# Shaping a minibinder for a PHP domain protein

The target is a PHP domain-containing protein from Chloroflexota.

Target sequence, possibly one domain of the protein: MDLHVHTTYSDGSCEPVAVVEKAIELGIDHLGIADHYSNLEQYSIASAARLNEYITELTRLKQLYQAKIHLWIGLETSILNSLPYSQLNRLDFVLFEDIETDPRLDYFISQVKPHLRVPVGIAHAQIILLENSFFRLKKEGIFIELNTHYPDRYRSNWARSTWQKLAAREIRISVASDAHDINRVGDTADAVEFVRETNLPLTFWLP

Starting minibinder: GGPTLREKIQQVKAAARAYRDDPSPETRRELLEKARKLLDISDQQKNAIMVVALELFLPEQKAEAERIIREGLGLQ

Predicted starting complex, target first:
Amino acid sequence: MDLHVHTTYSDGSCEPVAVVEKAIELGIDHLGIADHYSNLEQYSIASAARLNEYITELTRLKQLYQAKIHLWIGLETSILNSLPYSQLNRLDFVLFEDIETDPRLDYFISQVKPHLRVPVGIAHAQIILLENSFFRLKKEGIFIELNTHYPDRYRSNWARSTWQKLAAREIRISVASDAHDINRVGDTADAVEFVRETNLPLTFWLP
Amino acid sequence: GGPTLREKIQQVKAAARAYRDDPSPETRRELLEKARKLLDISDQQKNAIMVVALELFLPEQKAEAERIIREGLGLQ
């Protein structure tokens, strides 16, 4: 699996069809496209109209390639954005890239997550957040991303200890490359190896 | 034109650090004025900015900092 790849809808170098075809060539069973949605940054989906175009095109690709790959339609965003919940609830999942502290997690759980009816996760989570909050993450069903673009978030000695504690709690996890270039699509082997080394329960949980 | 939304948020954070380091009428006024540049964003965005900005302050400063930023953002 690779549940976090960018396209030309944000800051990735390849159109969605090229990413999907590369994933099929590599034998990837589950691909998640999760471009940036932001009113704050350049090279992002920045309007409801553009978000509707994104969902329409990825839905078309999901149906077109359904015999060869499971395409999951995601988005990477921030609690600081103006969040278009009606469109977000049409996605397969949403990643939040800025939930880095306990107060932000508290705000997210109380004020943002109740409006979302699809799986939500924390992209490339900070070790200190995981250490402090794993019971709440489990309780709320918030998934945590193993992201090979940020190997220090799971390969440092402190990170490894934290992730081993999470393995004992059956936290939902995803495996991702955070690829922005075609050559990094499916670059998840180090994360898969880490899952095996730590006995993390990698169970597929997207509907 | 004027500053982007990202730059306005960064200006609030910089003014917050200045108030944290030297709570004075001048730094209070500057923090209030930078927060006022964000009056036109949604209440959800204002509440998220409040959470992020309050992380910059010492625990004993947070109640007064919240009052200043809430006033500037136009939150009730």

Every structure and outcome here is computed, so statements about binding describe the quality of a predicted interface, untested by experiment.

## Helix 3 and its neighbours on helix 1

What happens if the binder takes Gln44Met and Val52Gln, both on helix 3? Predicted affinity decreases sharply, and the starting design remains the current lead. There, Gln44 lies against the target's Tyr85 and hydrogen-bonds to it, while its backbone bonds to target Tyr107. Val52 rests against target Arg104. The candidate cannot be placed reliably on the target, so neither substitution can be singled out.

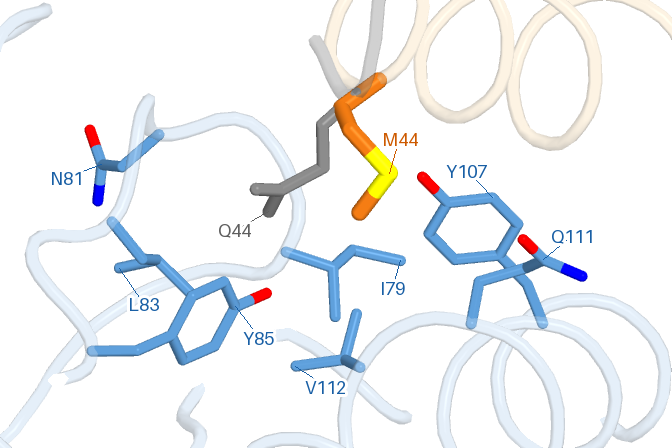
Gln44Met near target Tyr85 and Tyr107, with the old side chain in gray, the new one in orange and target residues in blue. Each close-up shows one of several predicted models, with close polar atoms joined by dashes; the text counts only contacts that most of the models share.

How does the binder fare with Leu5Trp and Arg6Tyr on helix 1, plus Gln44Phe and Asn47Ile on helix 3? It is a far poorer predicted binder and is set aside. In the lead, Leu5 and Arg6 touch target Leu40, Arg6 forms a salt bridge with target Glu41, and Asn47 meets target Tyr107. The substitutions remove that positive charge and two amides while adding three aromatic rings, but without a dependable modelled complex their separate costs are unknown.

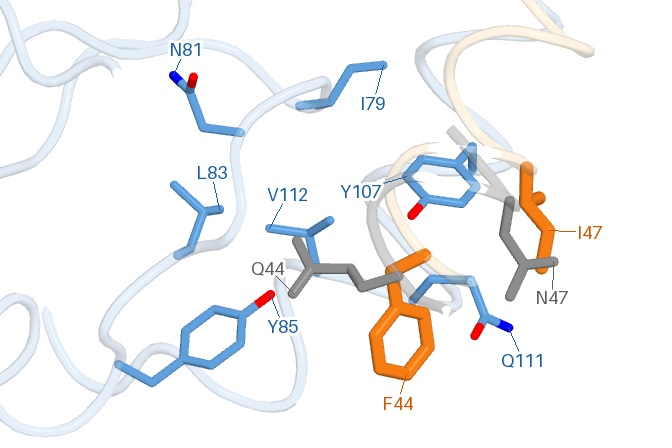
Gln44Phe and Asn47Ile beside target Tyr85, Tyr107 and Gln111.

What about Gln44Gly together with Ala48Gln? This candidate is far inferior by the score, and the lead stands. The binder's Ala48 sets its methyl group among the target's Ile79, Leu80 and Tyr107. A long polar side chain may fit that hydrophobic spot badly, while glycine removes the amide at position 44 and tends to weaken helices. Either could explain why no convincing binding arrangement emerges.

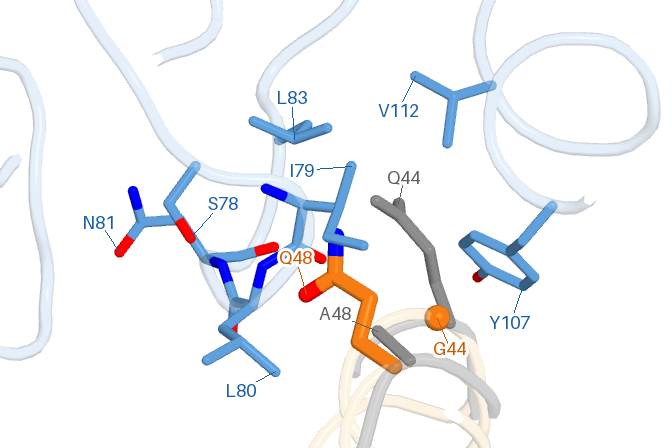
Ala48Gln and Gln44Gly, laid onto the earlier design's pose, near target Ile79, Leu80 and Tyr107.

What follows from Leu5Phe and Glu55Asp? Predicted affinity decreases, so neither is kept. Phe5 retains the contact with target Leu40 and adds target Asn39. Further along helix 3, Asp55 preserves glutamate's hydrogen bond to target Thr101 and its salt bridge to target Arg104, but no longer nestles against either residue. Losing one methylene may cost useful packing, although the phenylalanine could also be responsible.

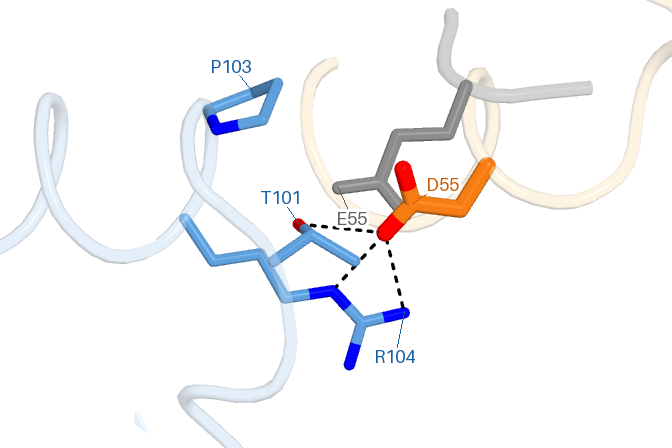
Glu55Asp with target Thr101, Pro103 and Arg104.

Where do Arg17Ala, Asn47Lys, Ala48Leu and Val52Phe leave the design? They make it a much poorer predicted binder, and all are dropped. Arg17, on helix 1, has no consistent target contact to lose. The other three positions face the target's Ile79, Leu80, Arg104 and Tyr107, and each receives a larger side chain. Crowding is plausible, but the candidate's placement is too uncertain to show it.

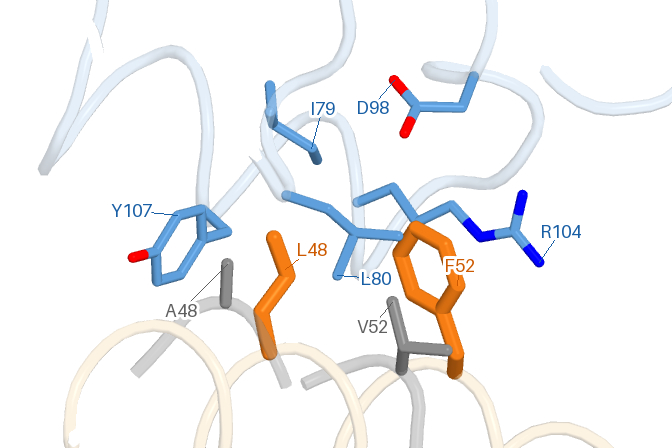
Ala48Leu and Val52Phe among target Ile79, Leu80, Arg104 and Tyr107.

What does Gln44Ile do by itself? Predicted affinity decreases steeply, and the lead keeps its glutamine. This single substitution is enough to leave the binder without a reliable position on the target. Isoleucine cannot make a side-chain hydrogen bond to target Tyr85, and it branches close to the backbone. The inference is that this site needs glutamine's reach and polar tip, which the earlier methionine, phenylalanine and glycine also fail to combine.

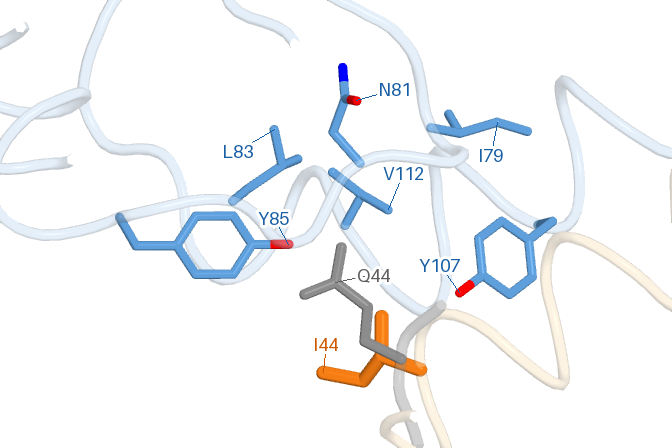
Gln44Ile near target Tyr85, Tyr107 and Val112.

## Around the target's Leu80 and Arg104

And Val52Tyr alone? The candidate is a better predicted binder and becomes the current lead. Valine touches only the target's Arg104. Tyrosine keeps that contact, extends to target Ile79, Leu80 and Asp98, and hydrogen-bonds to both the side chain and backbone of Asp98. The binder's Glu55 gives up its close packing with Arg104. A ring ending in a hydroxyl seems to suit this mixed hydrophobic and charged surface, covering ground that valine cannot reach.

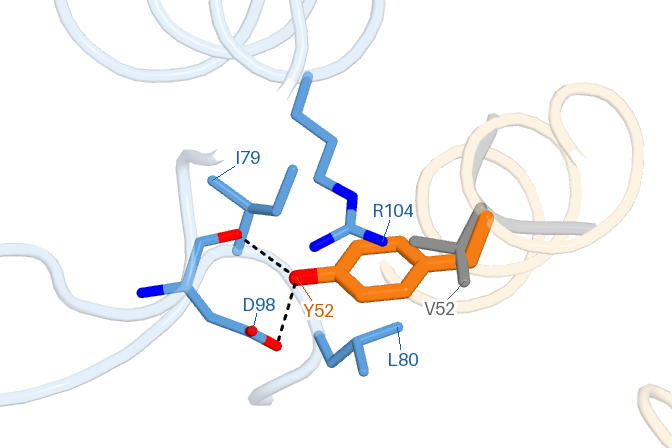
Val52Tyr with target Ile79, Leu80, Asp98 and Arg104.

With Tyr52 in place, what comes of Leu5Ile and Ile49His? The pair is inferior by the score and is not carried forward. Ile5 meets target Leu40 as leucine does, and the binder's Ile9 now joins it. On helix 3, Ile49 only grazes target Leu80, whereas His49 lies against it and hydrogen-bonds to its backbone. These apparent gains do not explain the result.

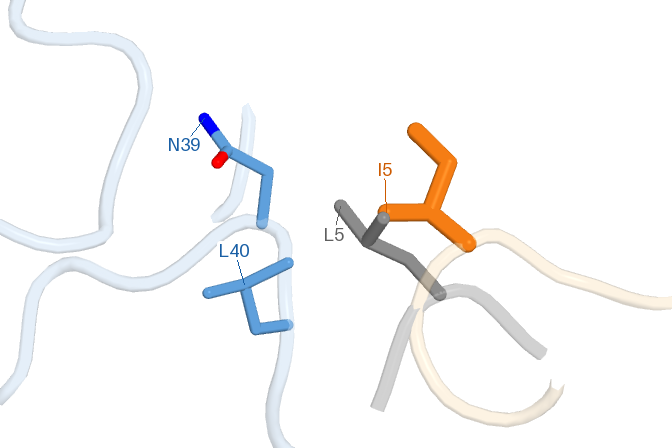
Leu5Ile beside target Asn39 and Leu40.

How does helix 3 respond to Ala48Tyr and Val51Phe? Predicted affinity decreases greatly, leaving the lead unchanged. Val51 sits against the target's Pro103, Arg104 and Tyr107, one helical turn from the binder's Ala48. Two aromatic rings in place of these compact residues could hold the helix away from the target, though there is no trustworthy complex in which to check.

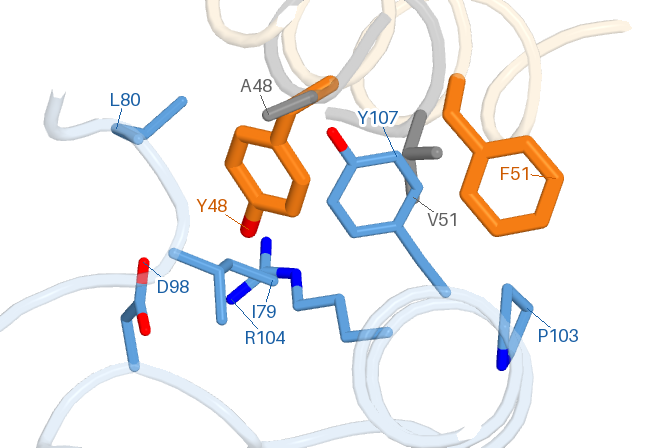
Ala48Tyr and Val51Phe near target Leu80, Pro103, Arg104 and Tyr107.

## The loops and edges of the interface

What is the effect of Ser42Asp and Asn47Gln? Predicted affinity increases, and both join Tyr52 in the current lead. Ser42, in the loop before helix 3, has no lasting partner, but Asp42 hydrogen-bonds to target Ser82. Gln47 leans on target Tyr107 as asparagine does, and the binder's Gln44 gains a hydrogen bond to the backbone of target Gln111. A carboxylate is a good hydrogen-bond acceptor and may help secure this end of the helix, but the credit belongs to the pair.

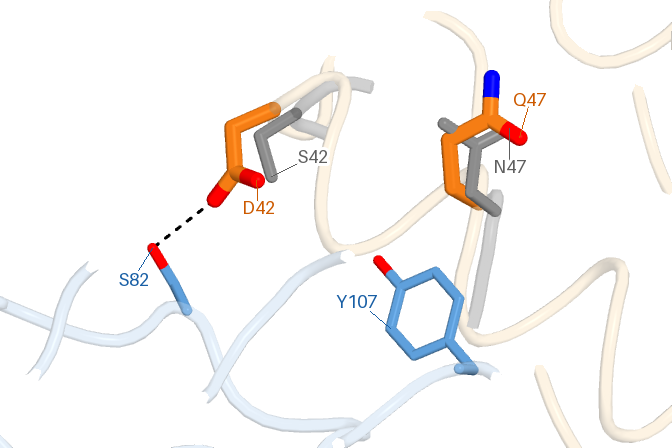
Asn47Gln and Ser42Asp with target Ser82 and Tyr107.

What if Pro3Glu, Arg6Met, Leu32Glu and Leu39Arg arrive together? The candidate is superior by the score, so all four enter the current lead. Only position 6 touches the target consistently, while positions 3 and 39 lie in binder loops and 32 on helix 2. Methionine gives up arginine's salt bridge to target Glu41 but fits against the target's Leu40, Glu41 and Leu80, and its backbone hydrogen-bonds to that of Leu40.

Elsewhere, Glu55 gains contact with target Pro103, Gln44 loses its bond to target Gln111, and Tyr52 parts from target Asp98. A flexible nonpolar chain between two target leucines may outweigh those losses, although the other three substitutions could contribute.

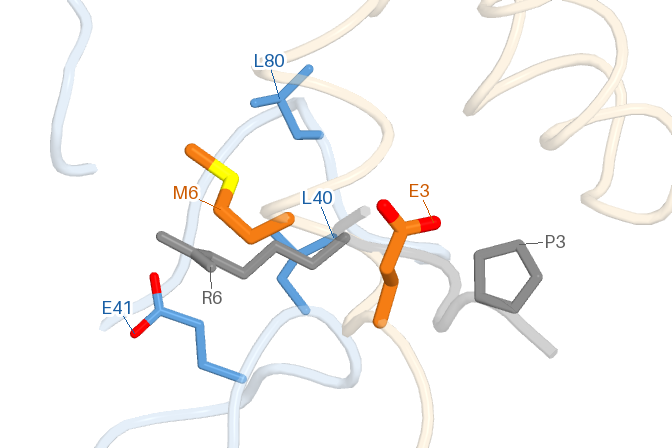
Arg6Met and Pro3Glu, shown with target Leu40, Glu41 and Leu80.

## The contact face of helix 3

What does Ala48Leu do on its own? It gives a far poorer predicted binder, and alanine stays. Leucine still touches the target's Ile79, Leu80 and Tyr107, but the surrounding interface changes. The binder's Leu5 leaves target Leu40, and Asp42 and Gln44 lose their hydrogen bonds to target Ser82 and Tyr85, respectively. New bonds from Gln44 to target Tyr107 and from Tyr52 to target Asp98 do not compensate. The extra bulk probably shifts the whole binder.

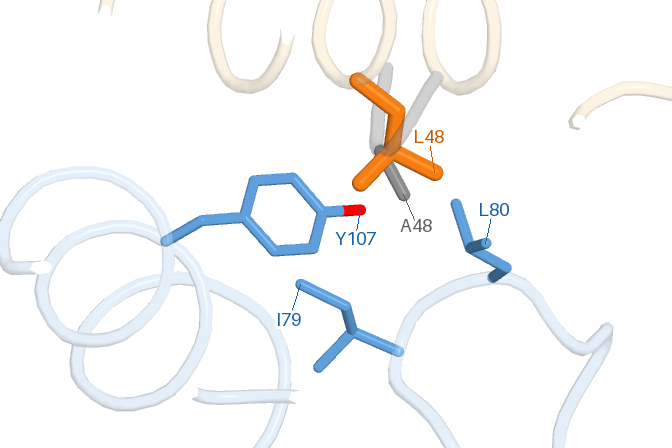
Ala48Leu among target Ile79, Leu80 and Tyr107.

How do Tyr52Asp and Glu55Ser compare with the lead? They are far inferior by the score and are discarded. Tyr52 spans the target's Leu80 and Arg104, while Glu55 engages target Thr101, Pro103 and Arg104. Aspartate could in principle pair with that arginine, but it lacks the ring's broad surface, and serine cannot form a salt bridge. Shortening both side chains may strip this end of its support, and the model finds no settled way to dock the candidate.

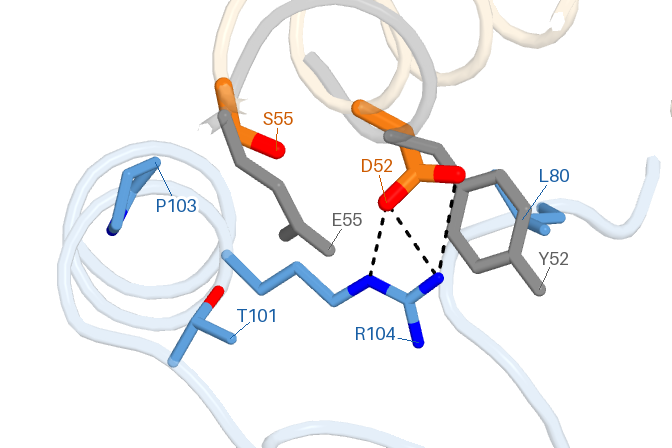
Tyr52Asp and Glu55Ser near target Leu80, Thr101, Pro103 and Arg104.

What results from Leu5Ile, Gln44Tyr, Gln45Val and Glu55Asp? A large decrease in predicted affinity follows, and the lead holds. The binder's Gln45 hydrogen-bonds to the backbone of target Leu80 and lies along target Asn81 and Ser82. Valine's side chain cannot make that bond. The other three positions have all been altered in earlier unfavorable candidates, so losing Gln44 is only one likely cause, and the complex is too uncertain to settle the matter.

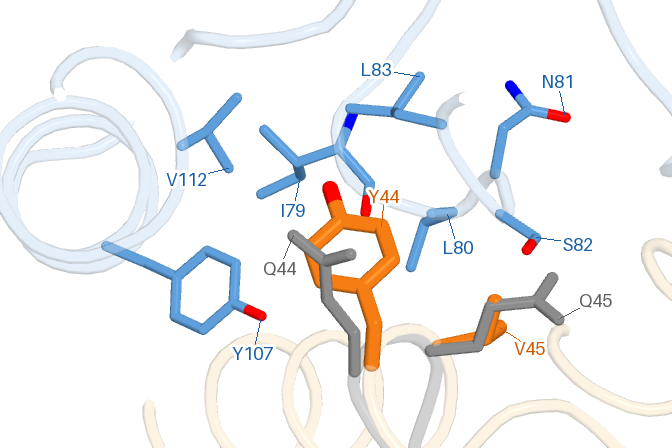
Gln44Tyr and Gln45Val, laid onto the earlier design's pose, near target Leu80, Asn81, Ser82 and Tyr107.

And what of Ala48Ile? This candidate is a much poorer predicted binder and is not kept. Of alanine's three target partners, isoleucine retains only Tyr107. The binder's Leu5 and Met6 both stop packing against target Leu40, and Asp42 loses its bond to target Ser82. As with leucine, these distant losses suggest that a larger residue here unseats the binder.

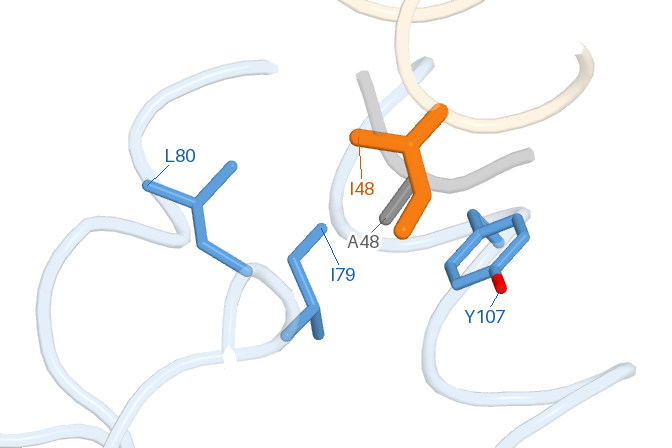
Ala48Ile with target Ile79, Leu80 and Tyr107.

What happens when Ala48Leu is paired with Glu55Leu? Predicted affinity decreases sharply, and the lead is retained. Leucine at 55 can reproduce neither glutamate's hydrogen bond to target Thr101 nor its salt bridge to target Arg104, and no credible bound arrangement appears. Since Ala48Leu is very costly alone, the share due to position 55 remains unclear.

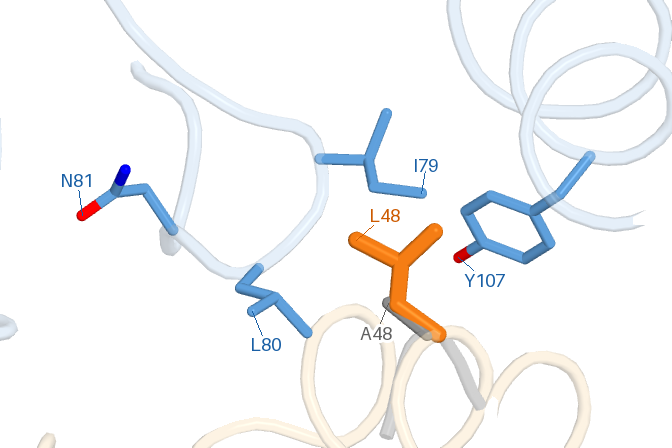
Ala48Leu, laid onto the earlier design's pose, near target Ile79, Leu80, Asn81 and Tyr107.

## The whole interface

The best design overall carries Pro3Glu, Arg6Met, Leu32Glu, Leu39Arg, Ser42Asp, Asn47Gln and Val52Tyr. It is a far better predicted binder than the start, and its interface is modelled with confidence.

Final sequence: GGETLMEKIQQVKAAARAYRDDPSPETRRELEEKARKLRDIDDQQKQAIMVYALELFLPEQKAEAERIIREGLGLQ

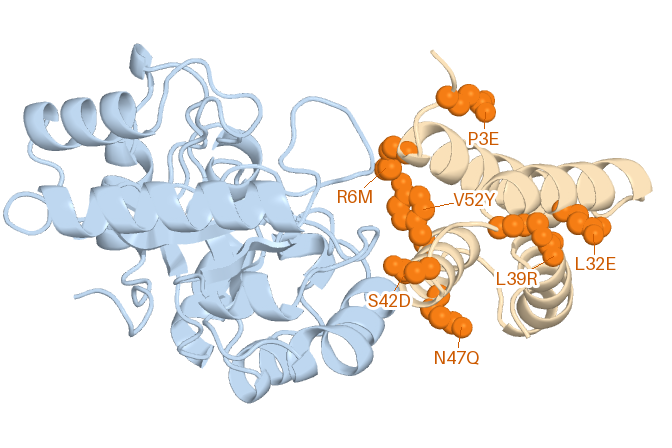
The final complex, with the target in pale blue, the binder in pale orange and side chains that differ from the start as orange spheres.

So what does this target want from a binder? The predictions favor a closely seated helix 3, with a small alanine at 48 against the target's Ile79, Leu80 and Tyr107, a glutamine at 44 bonding to target Tyr85, and a tyrosine at 52 across target Leu80 and Arg104. Single substitutions support all three choices.

The evidence elsewhere comes from combined substitutions and is less certain. It favors keeping the binder's Gln45 for the backbone of target Leu80, a compact Val51, and the long acidic Glu55 for target Thr101 and Arg104. At the edges, the favored design offers Asp42 to target Ser82, Gln47 to target Tyr107, and nonpolar Leu5 and Met6 to target Leu40. The binder's Lys13 remains near the like-charged target Arg104, a possible repulsion that no candidate tests.

Above all, the predictions argue against enlarging position 48 or replacing Gln44, and more tentatively against shortening 52 and 55. A new contact does not by itself raise predicted affinity, so each should be weighed against what happens across the rest of the interface.